Q: How does an antibody grip a site made of loops, where greasy side chains lie among charges and exposed backbone? That is the problem posed by this target, a bacterial 2-iminobutanoate/2-iminopropanoate deaminase.

The target sequence is: MKKAVSTNKAPQAIGPYSQGVSFGDLIFTSGQIPVNPASSEIPSGIKEQTKQVLSNISAVLEAAGSSMDKVLKTTVYIKDMNDFAAMNEVYSSFFKEPFPARTTVEVSRLPKDVFVEIEAVAYK

The starting Fv is: VH: QITLKESGPTLVKPTQTLTLTCTVSGFSLTSYAVNWIRQPPGKALEWLGVIYPGGNKLYNAAFMSRLTITKDNSKNQVVLTMNNMDPVDTATYYCARDADFLFFGDFGYWGQGTLVTVSS VL: DIQMTQSPSSLSASVGDRVTITCKASQDINILVAWYQQKPGKAPKLLIYDAKYLQTGVPDRFSGSGYGTDFTFTISSLQPEDIATYFCQQDKKRPFTFGQGTKLEIK

In silico complex, binder last:
């Protein structure tokens, strides 16, 4: 039976979705956008946004009894592929070998016109 | 059809507690946040706070010491409670929902509003 | 808190005129501004979100633009039913804050 994951340390769900869902040992996060959960502020730059997104993912995983070192897959939605190197620099600081599988795609538009959104699949 | 409607007293004496109820239809409180926003006569709107689907709340710091927002999901009701009312709190009070979850902070659905007058 | 300052506070224009209202944020809000129309005795109506996108059902004579701190709202050809007060609002961070409004009248 699936279970909702909820925490105040990541942006609140504001629609018909959960911050994360667990089923057995697997945890799926919603796509995280770079909103600070305390201030609701969206940082201006791609590096700061990537840091906030990955921090939000980490908070959802911790609430589910997991961690960033247990991430199996990430999907990165980026507004402008020319920002890839800057995004990747920050991204690499959040993971260790063996790295998660990763998809990166450029998209026409993200919620609140942010530069990056990331979702993750992890295990407990 | 999505609707929100504010109800409660229209006259409150200074120092008393205001309680307003927002009754919603056409969407679930387990899926959408509801905001409270007020407008003093002839002045700018003021965001008061929000209650999220999961029941967590955020309040405008200017009001947080005397503001409580609660809800009953099964009754489709969101309740605003504001203690220690003062004549400066005279305003039209609205409950509002975001246009869609992708457009948070963009209030696409509003109740008709209820004017609350605070006077002795 | 982010302060939103509108200009002008009121204006009078003729049917068919182009009307422009501006809004300045006290700090960078990227494109995170919405515009509302409020008719007397009514709740605000969302017209534009994220600086330039029209809400569903809003006539295309309404438009918006801007980035950072300076935002513009335009009615390309004023209609009699556009008599209202218009507000900007930032949604970059809480508390969400609103401009003081611009009262638009038809002469």
């Amino acid at each position: 039976m699936k279970k909702a994951v909820s925490t105040n340390k990541a942006p609140q769900a504001i629609g018909p979705y959960s911050q994360g869902v667990s089923f057995g040992d697997l945890i799926f996060t919603s796509g995280q956008i770079p909103v600070n959960p305390a201030s609701s502020e969206i940082p201006s730059g791609i590096k700061e946004q990537t840091k906030q997104v990955l921090s939000n993912i980490s908070a959802v995983l911790e609430a589910a009894g997991s961690s960033m070192d247990k991430v199996l897959k990430t999907t990165v939605y980026i507004k402008d592929m020319n920002d890839f190197a800057a995004m990747n620099e920050v991204y690499s600081s959040f993971f260790k070998e063996p790295f998660p599988a990763r998809t990166t795609v450029e998209v026409s538009r993200l919620p609140k016109d942010v530069f990056v959104e990331i979702e993750a699949v992890a295990y407990k | 059809q999505i609707t929100l409607k504010e109800s409660g007293p229209t006259l409150v004496k200074p120092t008393q507690t205001l309680t307003l109820t927002c009754t919603v239809s056409g969407f679930s409180l387990t899926s959408y946040a509801v905001n409270w926003i007020r407008q003093p006569p002839g002045k700018a709107l003021e965001w008061l706070g929000v209650i999220y689907p999961g029941g967590n709340k955020l309040y405008n710091a200017a009001f947080m010491s005397r503001l409580t927002i609660t809800k009953d999901n099964s009754k489709n009701q969101v309740v605003l409670t504001m203690n220690n009312m003062d004549p400066v709190d005279t305003a039209t009070y609205y409950c509002a929902r975001d246009a869609d979850f992708l457009f948070f902070g963009d209030f696409g659905y509003w109740g008709q509003g209820t004017l609350v007058t605070v006077s002795s | 808190d982010i302060q939103m300052t509108q200009s002008p506070s009121s204006l009078s224009a003729s049917v068919g005129d182009r009307v422009t209202i501006t809004c300045k944020a006290s700090q960078d809000i990227n494109i995170l501004v919405a515009w509302y129309q409020q008719k007397p005795g009514k709740a605000p109506k969302l017209l534009i979100y994220d600086a330039k996108y029209l809400q569903t059902g809003v006539p295309d004579r309404f438009s918006g633009s801007g980035y950072g701190t300076d935002f513009t709202f335009t009615i390309s050809s004023l209609q009699p039913e556009d008599i209202a007060t218009y507000f900007c609002q930032q949604d970059k961070k809480r508390p969400f804050t609103f401009g003081q409004g611009t009262k638009l009248e038809i002469k």

A: It has to cover the nonpolar patches while giving buried polar groups partners to replace water. All structures and binding outcomes here are computational estimates, and none has been measured. Numbering is sequential along each chain; antibody residues are marked VH or VL, and unmarked ones are the target's. Each trial is compared with the parent sequence, the best design so far.

Q: What do VH F103->Y, VH F104->V and VL R94->K do together?

A: They are predicted to diminish binding. In the parent sequence, VH F104 lies against I14, I33, V35 and K112, VH F103 grazes R109 and K112, and VL R94 hydrogen-bonds to S40. The variant has no reliable placement, and no single mutation can be blamed.

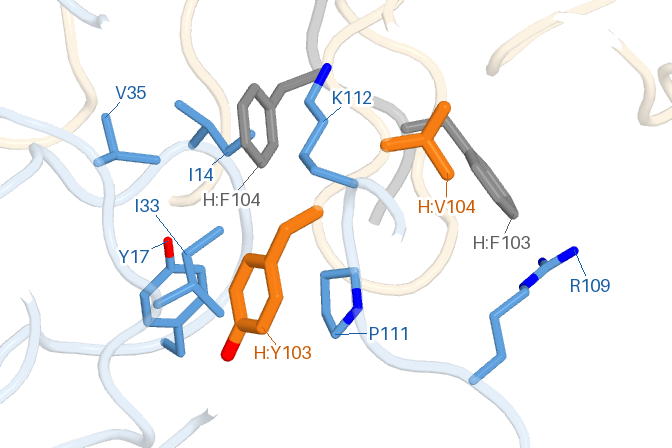
VH F104->V and VH F103->Y near I14, V35 and K112, with old side chains gray, new ones orange and target residues blue. Here and below, any dashes link polar atoms that lie close in one sampled model; only those that persist from model to model count as bonds in the text.

Q: What about VH N56->L in CDR-H2?

A: The modelled interface improves, and this becomes the parent sequence. Asparagine hydrogen-bonds to N8 and Q12, whereas leucine rests against both. Elsewhere, VH Y32 reaches G15 and VL R94 reaches A38 and S39, while VH S31 leaves P16. The gain may owe as much to these shifts as to leucine itself.

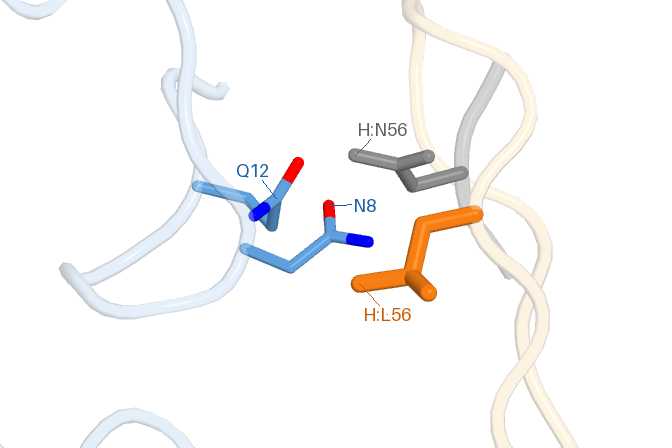
VH N56->L beside N8 and Q12.

Q: And VH D106->Y in CDR-H3?

A: It scores far below the parent sequence. The aspartate forms a salt bridge with K112, and with tyrosine the complex cannot be modelled confidently. Lost charge, added bulk or both could be responsible.

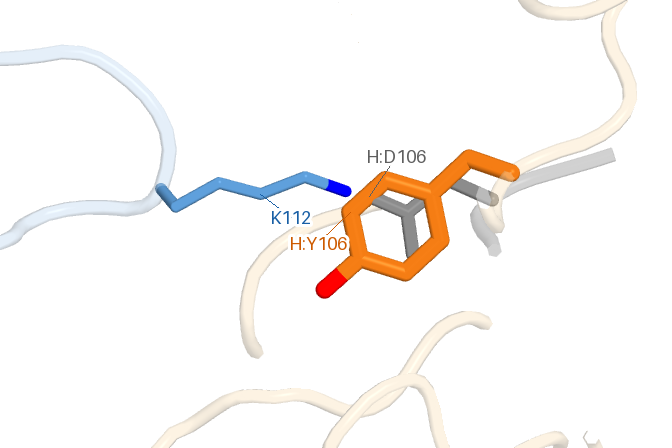
VH D106->Y beside K112.

Q: How does VH Y52->F in CDR-H2 fare?

A: The prediction is about level, so the parent sequence stays. Either ring contacts Q12 and I14, suggesting that the hydroxyl adds little. VL R94 lets go of A38 and S39 at no evident cost.

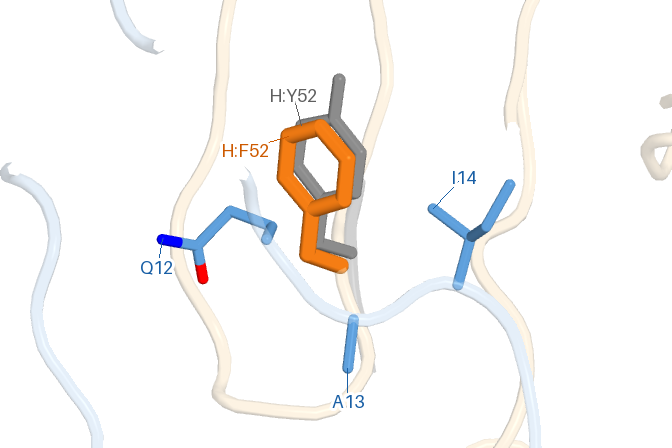
VH Y52->F with Q12, A13 and I14.

Q: What happens with VH F104->S in CDR-H3?

A: The modelled interface deteriorates sharply. Phenylalanine covers I14 and V35 and makes a backbone hydrogen bond to K112, while serine yields no dependable arrangement. A small polar group probably cannot cover that hydrophobic patch.

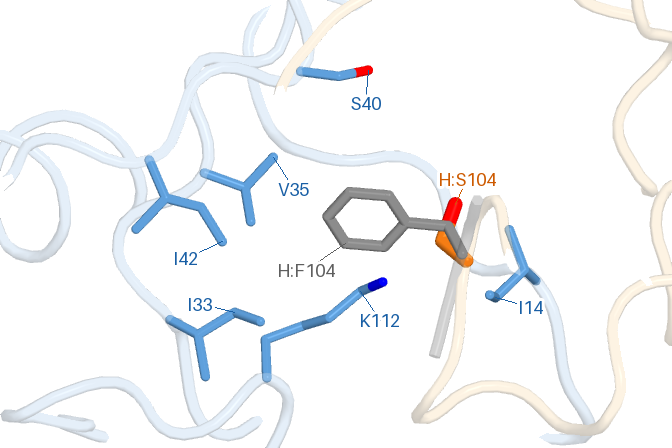
VH F104->S among I14, I33, V35 and K112.

Q: And the framework mutation VL Y49->Q?

A: It scores about the same and is not kept. Tyrosine only brushes R109, and glutamine finds no consistent partner, so this position seems peripheral.

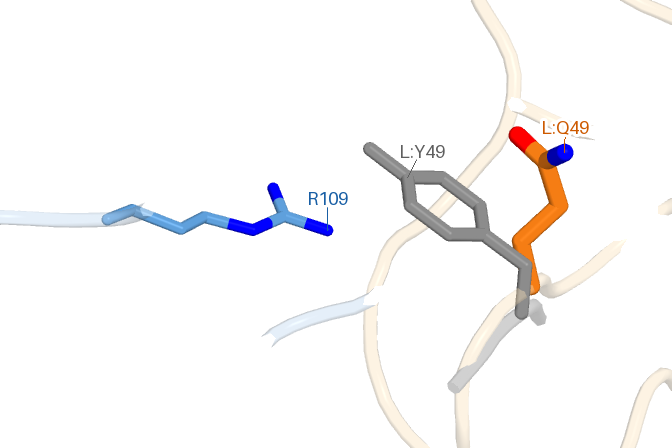
VL Y49->Q near R109.

Q: What does VH A33->Y do in CDR-H1?

A: It comes out far behind in the prediction. Alanine just reaches I14, and the tyrosine variant has no convincing fit. There may be too little room for a large ring.

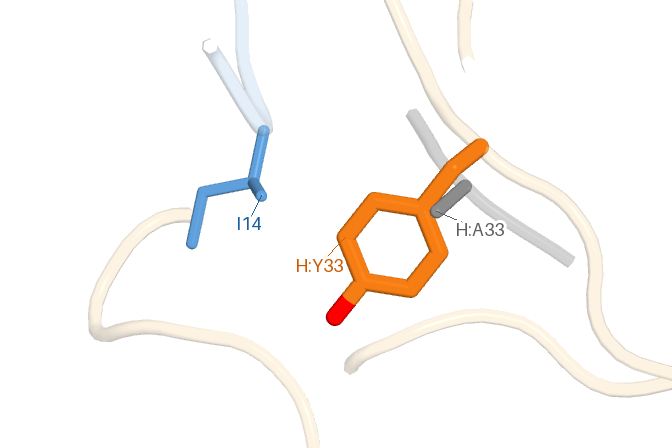
VH A33->Y beside I14.

Q: How about VL Y53->F in CDR-L2?

A: This is predicted to diminish binding greatly. Tyrosine lies against R109, and without its hydroxyl the antibody's placement becomes uncertain. A polar role is conceivable, but the contacts do not explain so large a loss.

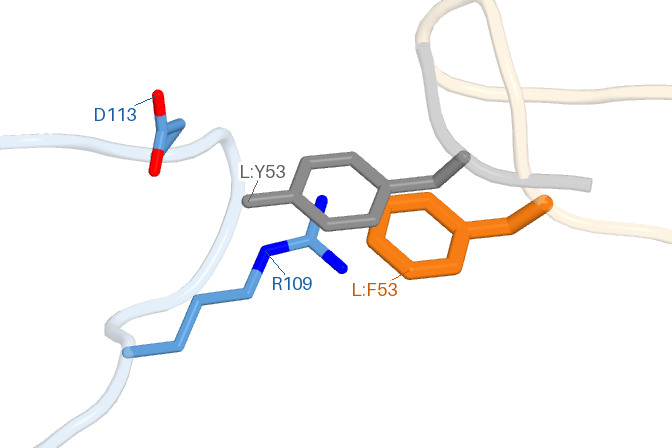
VL Y53->F with R109 and D113.

Q: What about VH F104->I?

A: It scores far below the parent sequence. Phenylalanine's contacts with I14 and V35 give way to an unresolved complex, although isoleucine is also hydrophobic. Taken with serine, this suggests that the patch needs the ring's size or flat shape.

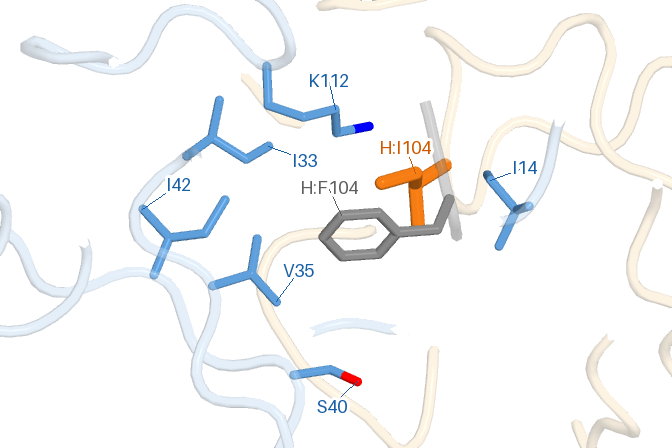
VH F104->I among I14, I33, V35 and K112.

Q: And VL I31->V in CDR-L1?

A: Predicted binding hardly changes, and isoleucine stays. It leans on D113, whereas the shorter valine only skims K112 and D113, so that contact appears to contribute little.

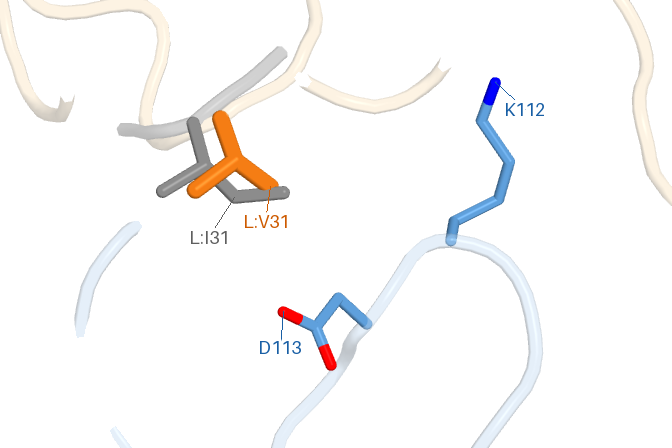
VL I31->V near K112 and D113.

Q: What comes of combining VH A33->P, VH Y52->F and VH F103->E?

A: The trio comes out ahead in the prediction and becomes the parent sequence. VH P33 settles against I14 more fully than alanine, while VH F52 keeps Q12 but leaves I14. Where VH F103 grazes I14 and K112, glutamate lies along K112 and hydrogen-bonds to its backbone. VL D91 gains a backbone hydrogen bond to K112, although VH D106 and VL D50 lose their salt bridges to it. VH Y52->F is neutral alone, so the other mutations are likelier contributors, but neither is isolated.

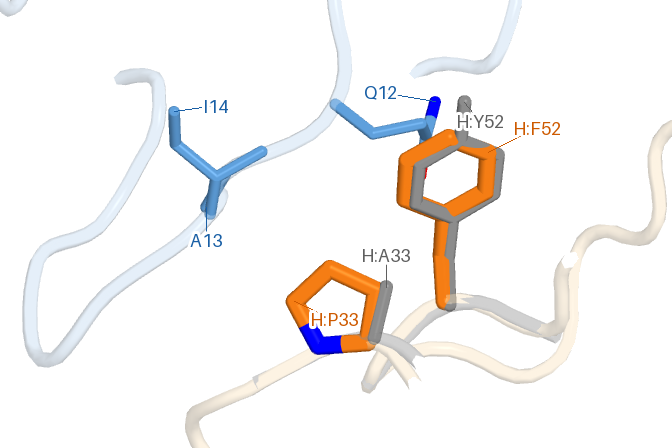
VH Y52->F and VH A33->P with Q12, A13 and I14.

Q: How does VL R94->L in CDR-L3 fare?

A: It is predicted to boost binding and is carried forward. Arginine hydrogen-bonds to S40; leucine nestles against S39 and S40, with its backbone hydrogen-bonded to that of S39. The shorter, uncharged side chain may let the loops fit more closely. Meanwhile, VH F52 gains I14, and VH F104 loses its packing against V35 and K112.

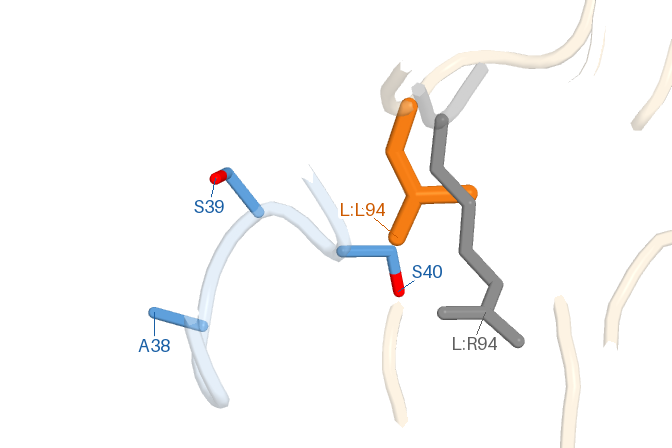
VL R94->L beside A38, S39 and S40.

Q: What about the reversal VH L56->N?

A: The prediction is roughly a tie, so leucine remains. Asparagine keeps Q12 but loses N8, while VH P53 picks up A13. Leucine's earlier advantage seems to depend on the surrounding sequence.

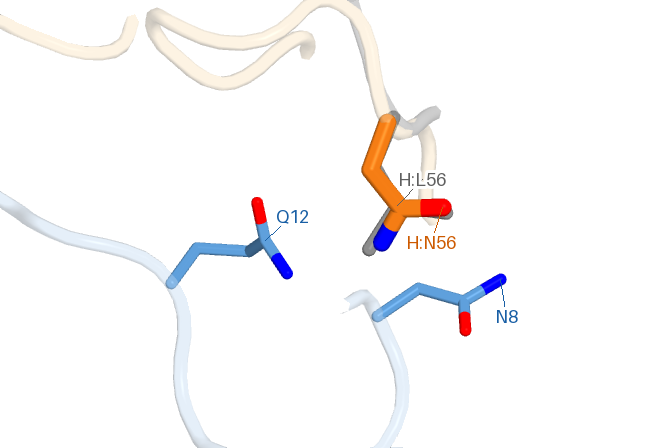
VH L56->N beside N8 and Q12.

Q: And VL D91->S in CDR-L3?

A: The modelled interface deteriorates severely. Aspartate holds K112 through a salt bridge and a backbone hydrogen bond, whereas serine offers only hydrogen bonding. VH E103 also loses its bond to the K112 backbone, and VH S31 and VH Y32 slip off P16. A negative charge here probably anchors the lysine and steadies the wider interface.

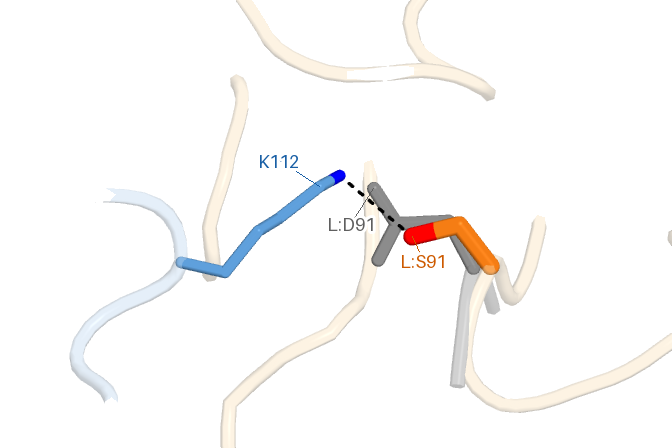
VL D91->S beside K112.

Q: What does VH Y32->Q do in CDR-H1?

A: It falls far behind in the prediction. Tyrosine covers G15 and P16, while glutamine scarcely reaches I14 and G15. VH S31 loses P16, VH F104 loses I14, and VH E103 loses its bond to the K112 backbone. A broad ring likely suits this glycine-proline stretch better than a flexible amide.

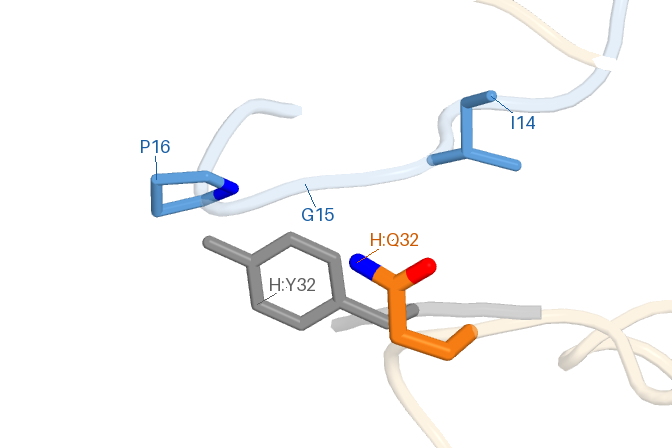
VH Y32->Q with I14, G15 and P16.

Q: How about VH L56->N, VH L58->K and VH E103->N together?

A: That trial scores below the parent sequence. VH K58 hydrogen-bonds to the backbone of P37 and A38, which leucine only brushes. However, VH N56 loses N8, and both VH N103 and VL D91 lack the earlier backbone hydrogen bonds with K112. A looser hold on K112 is a plausible cause, though the combination leaves this open.

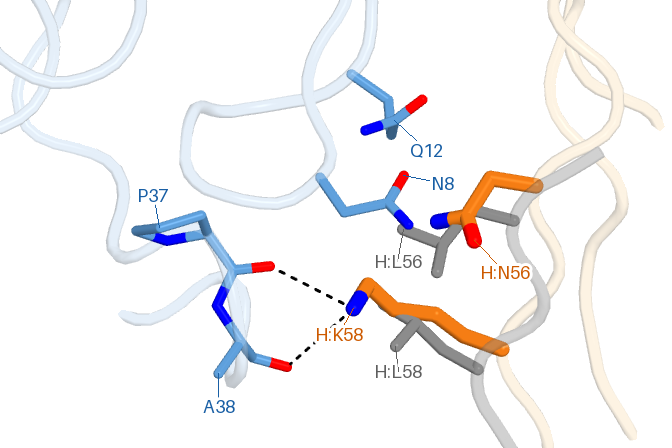
VH L56->N and VH L58->K with N8, Q12, P37 and A38.

Q: And VH E103->F with VL Y53->E and VL K92->Y?

A: They are predicted to diminish binding greatly. In the parent sequence, VH E103 engages P111 and K112, VL Y53 meets R109, and VL K92 pairs backbone to backbone with I42. No trustworthy complex emerges for the variant, so the loss cannot be apportioned.

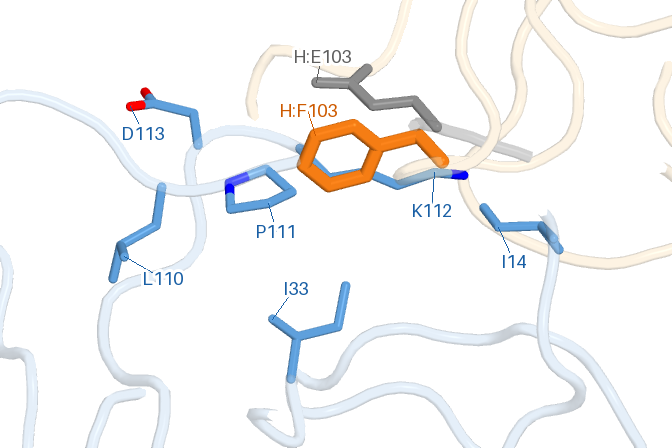
VH E103->F, laid onto the parent sequence's pose, near I14, P111 and K112.

Q: Which design is best overall?

A: The one carrying VH A33->P, VH Y52->F, VH N56->L, VH F103->E and VL R94->L. It scores far above the start, with a confidently predicted interface.

Its sequence is: VH: QITLKESGPTLVKPTQTLTLTCTVSGFSLTSYPVNWIRQPPGKALEWLGVIFPGGLKLYNAAFMSRLTITKDNSKNQVVLTMNNMDPVDTATYYCARDADFLEFGDFGYWGQGTLVTVSS VL: DIQMTQSPSSLSASVGDRVTITCKASQDINILVAWYQQKPGKAPKLLIYDAKYLQTGVPDRFSGSGYGTDFTFTISSLQPEDIATYFCQQDKKLPFTFGQGTKLEIK

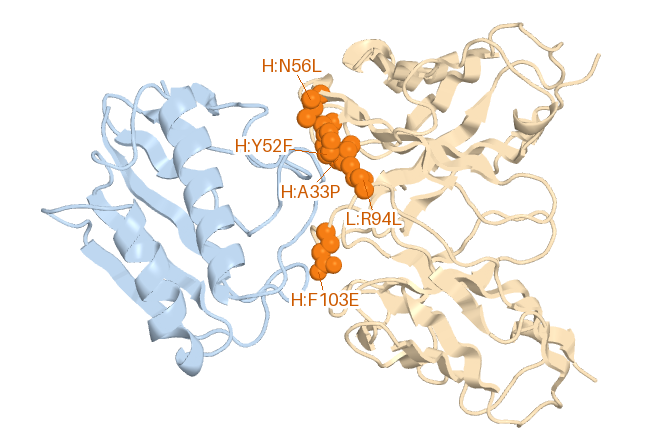
The final complex, with the target pale blue, the antibody pale orange and side chains that differ from the start as orange spheres.

Q: What does this target want from a binder?

A: The predictions favor a firm hold on K112, with an acidic side chain at VL 91 for its charge and, less certainly, glutamate at VH 103 for its backbone. They also favor aromatic cover from I14 to P16, supplied by VH F104 and VH Y32, along with tyrosine at VL 53 beside R109 and leucine at VL 94 against S39 and S40. VH 33 appears to need something compact, such as proline or alanine.

VH 52, VL 31 and VL 49 tolerate the mutations tried, and leucine at VH 56 helps only in some contexts. The predictions argue against bulky rings at VH 33 or VH 106, removing the ring at VH 32 or VH 104, neutralizing VL D91 and stripping the hydroxyl from VL Y53.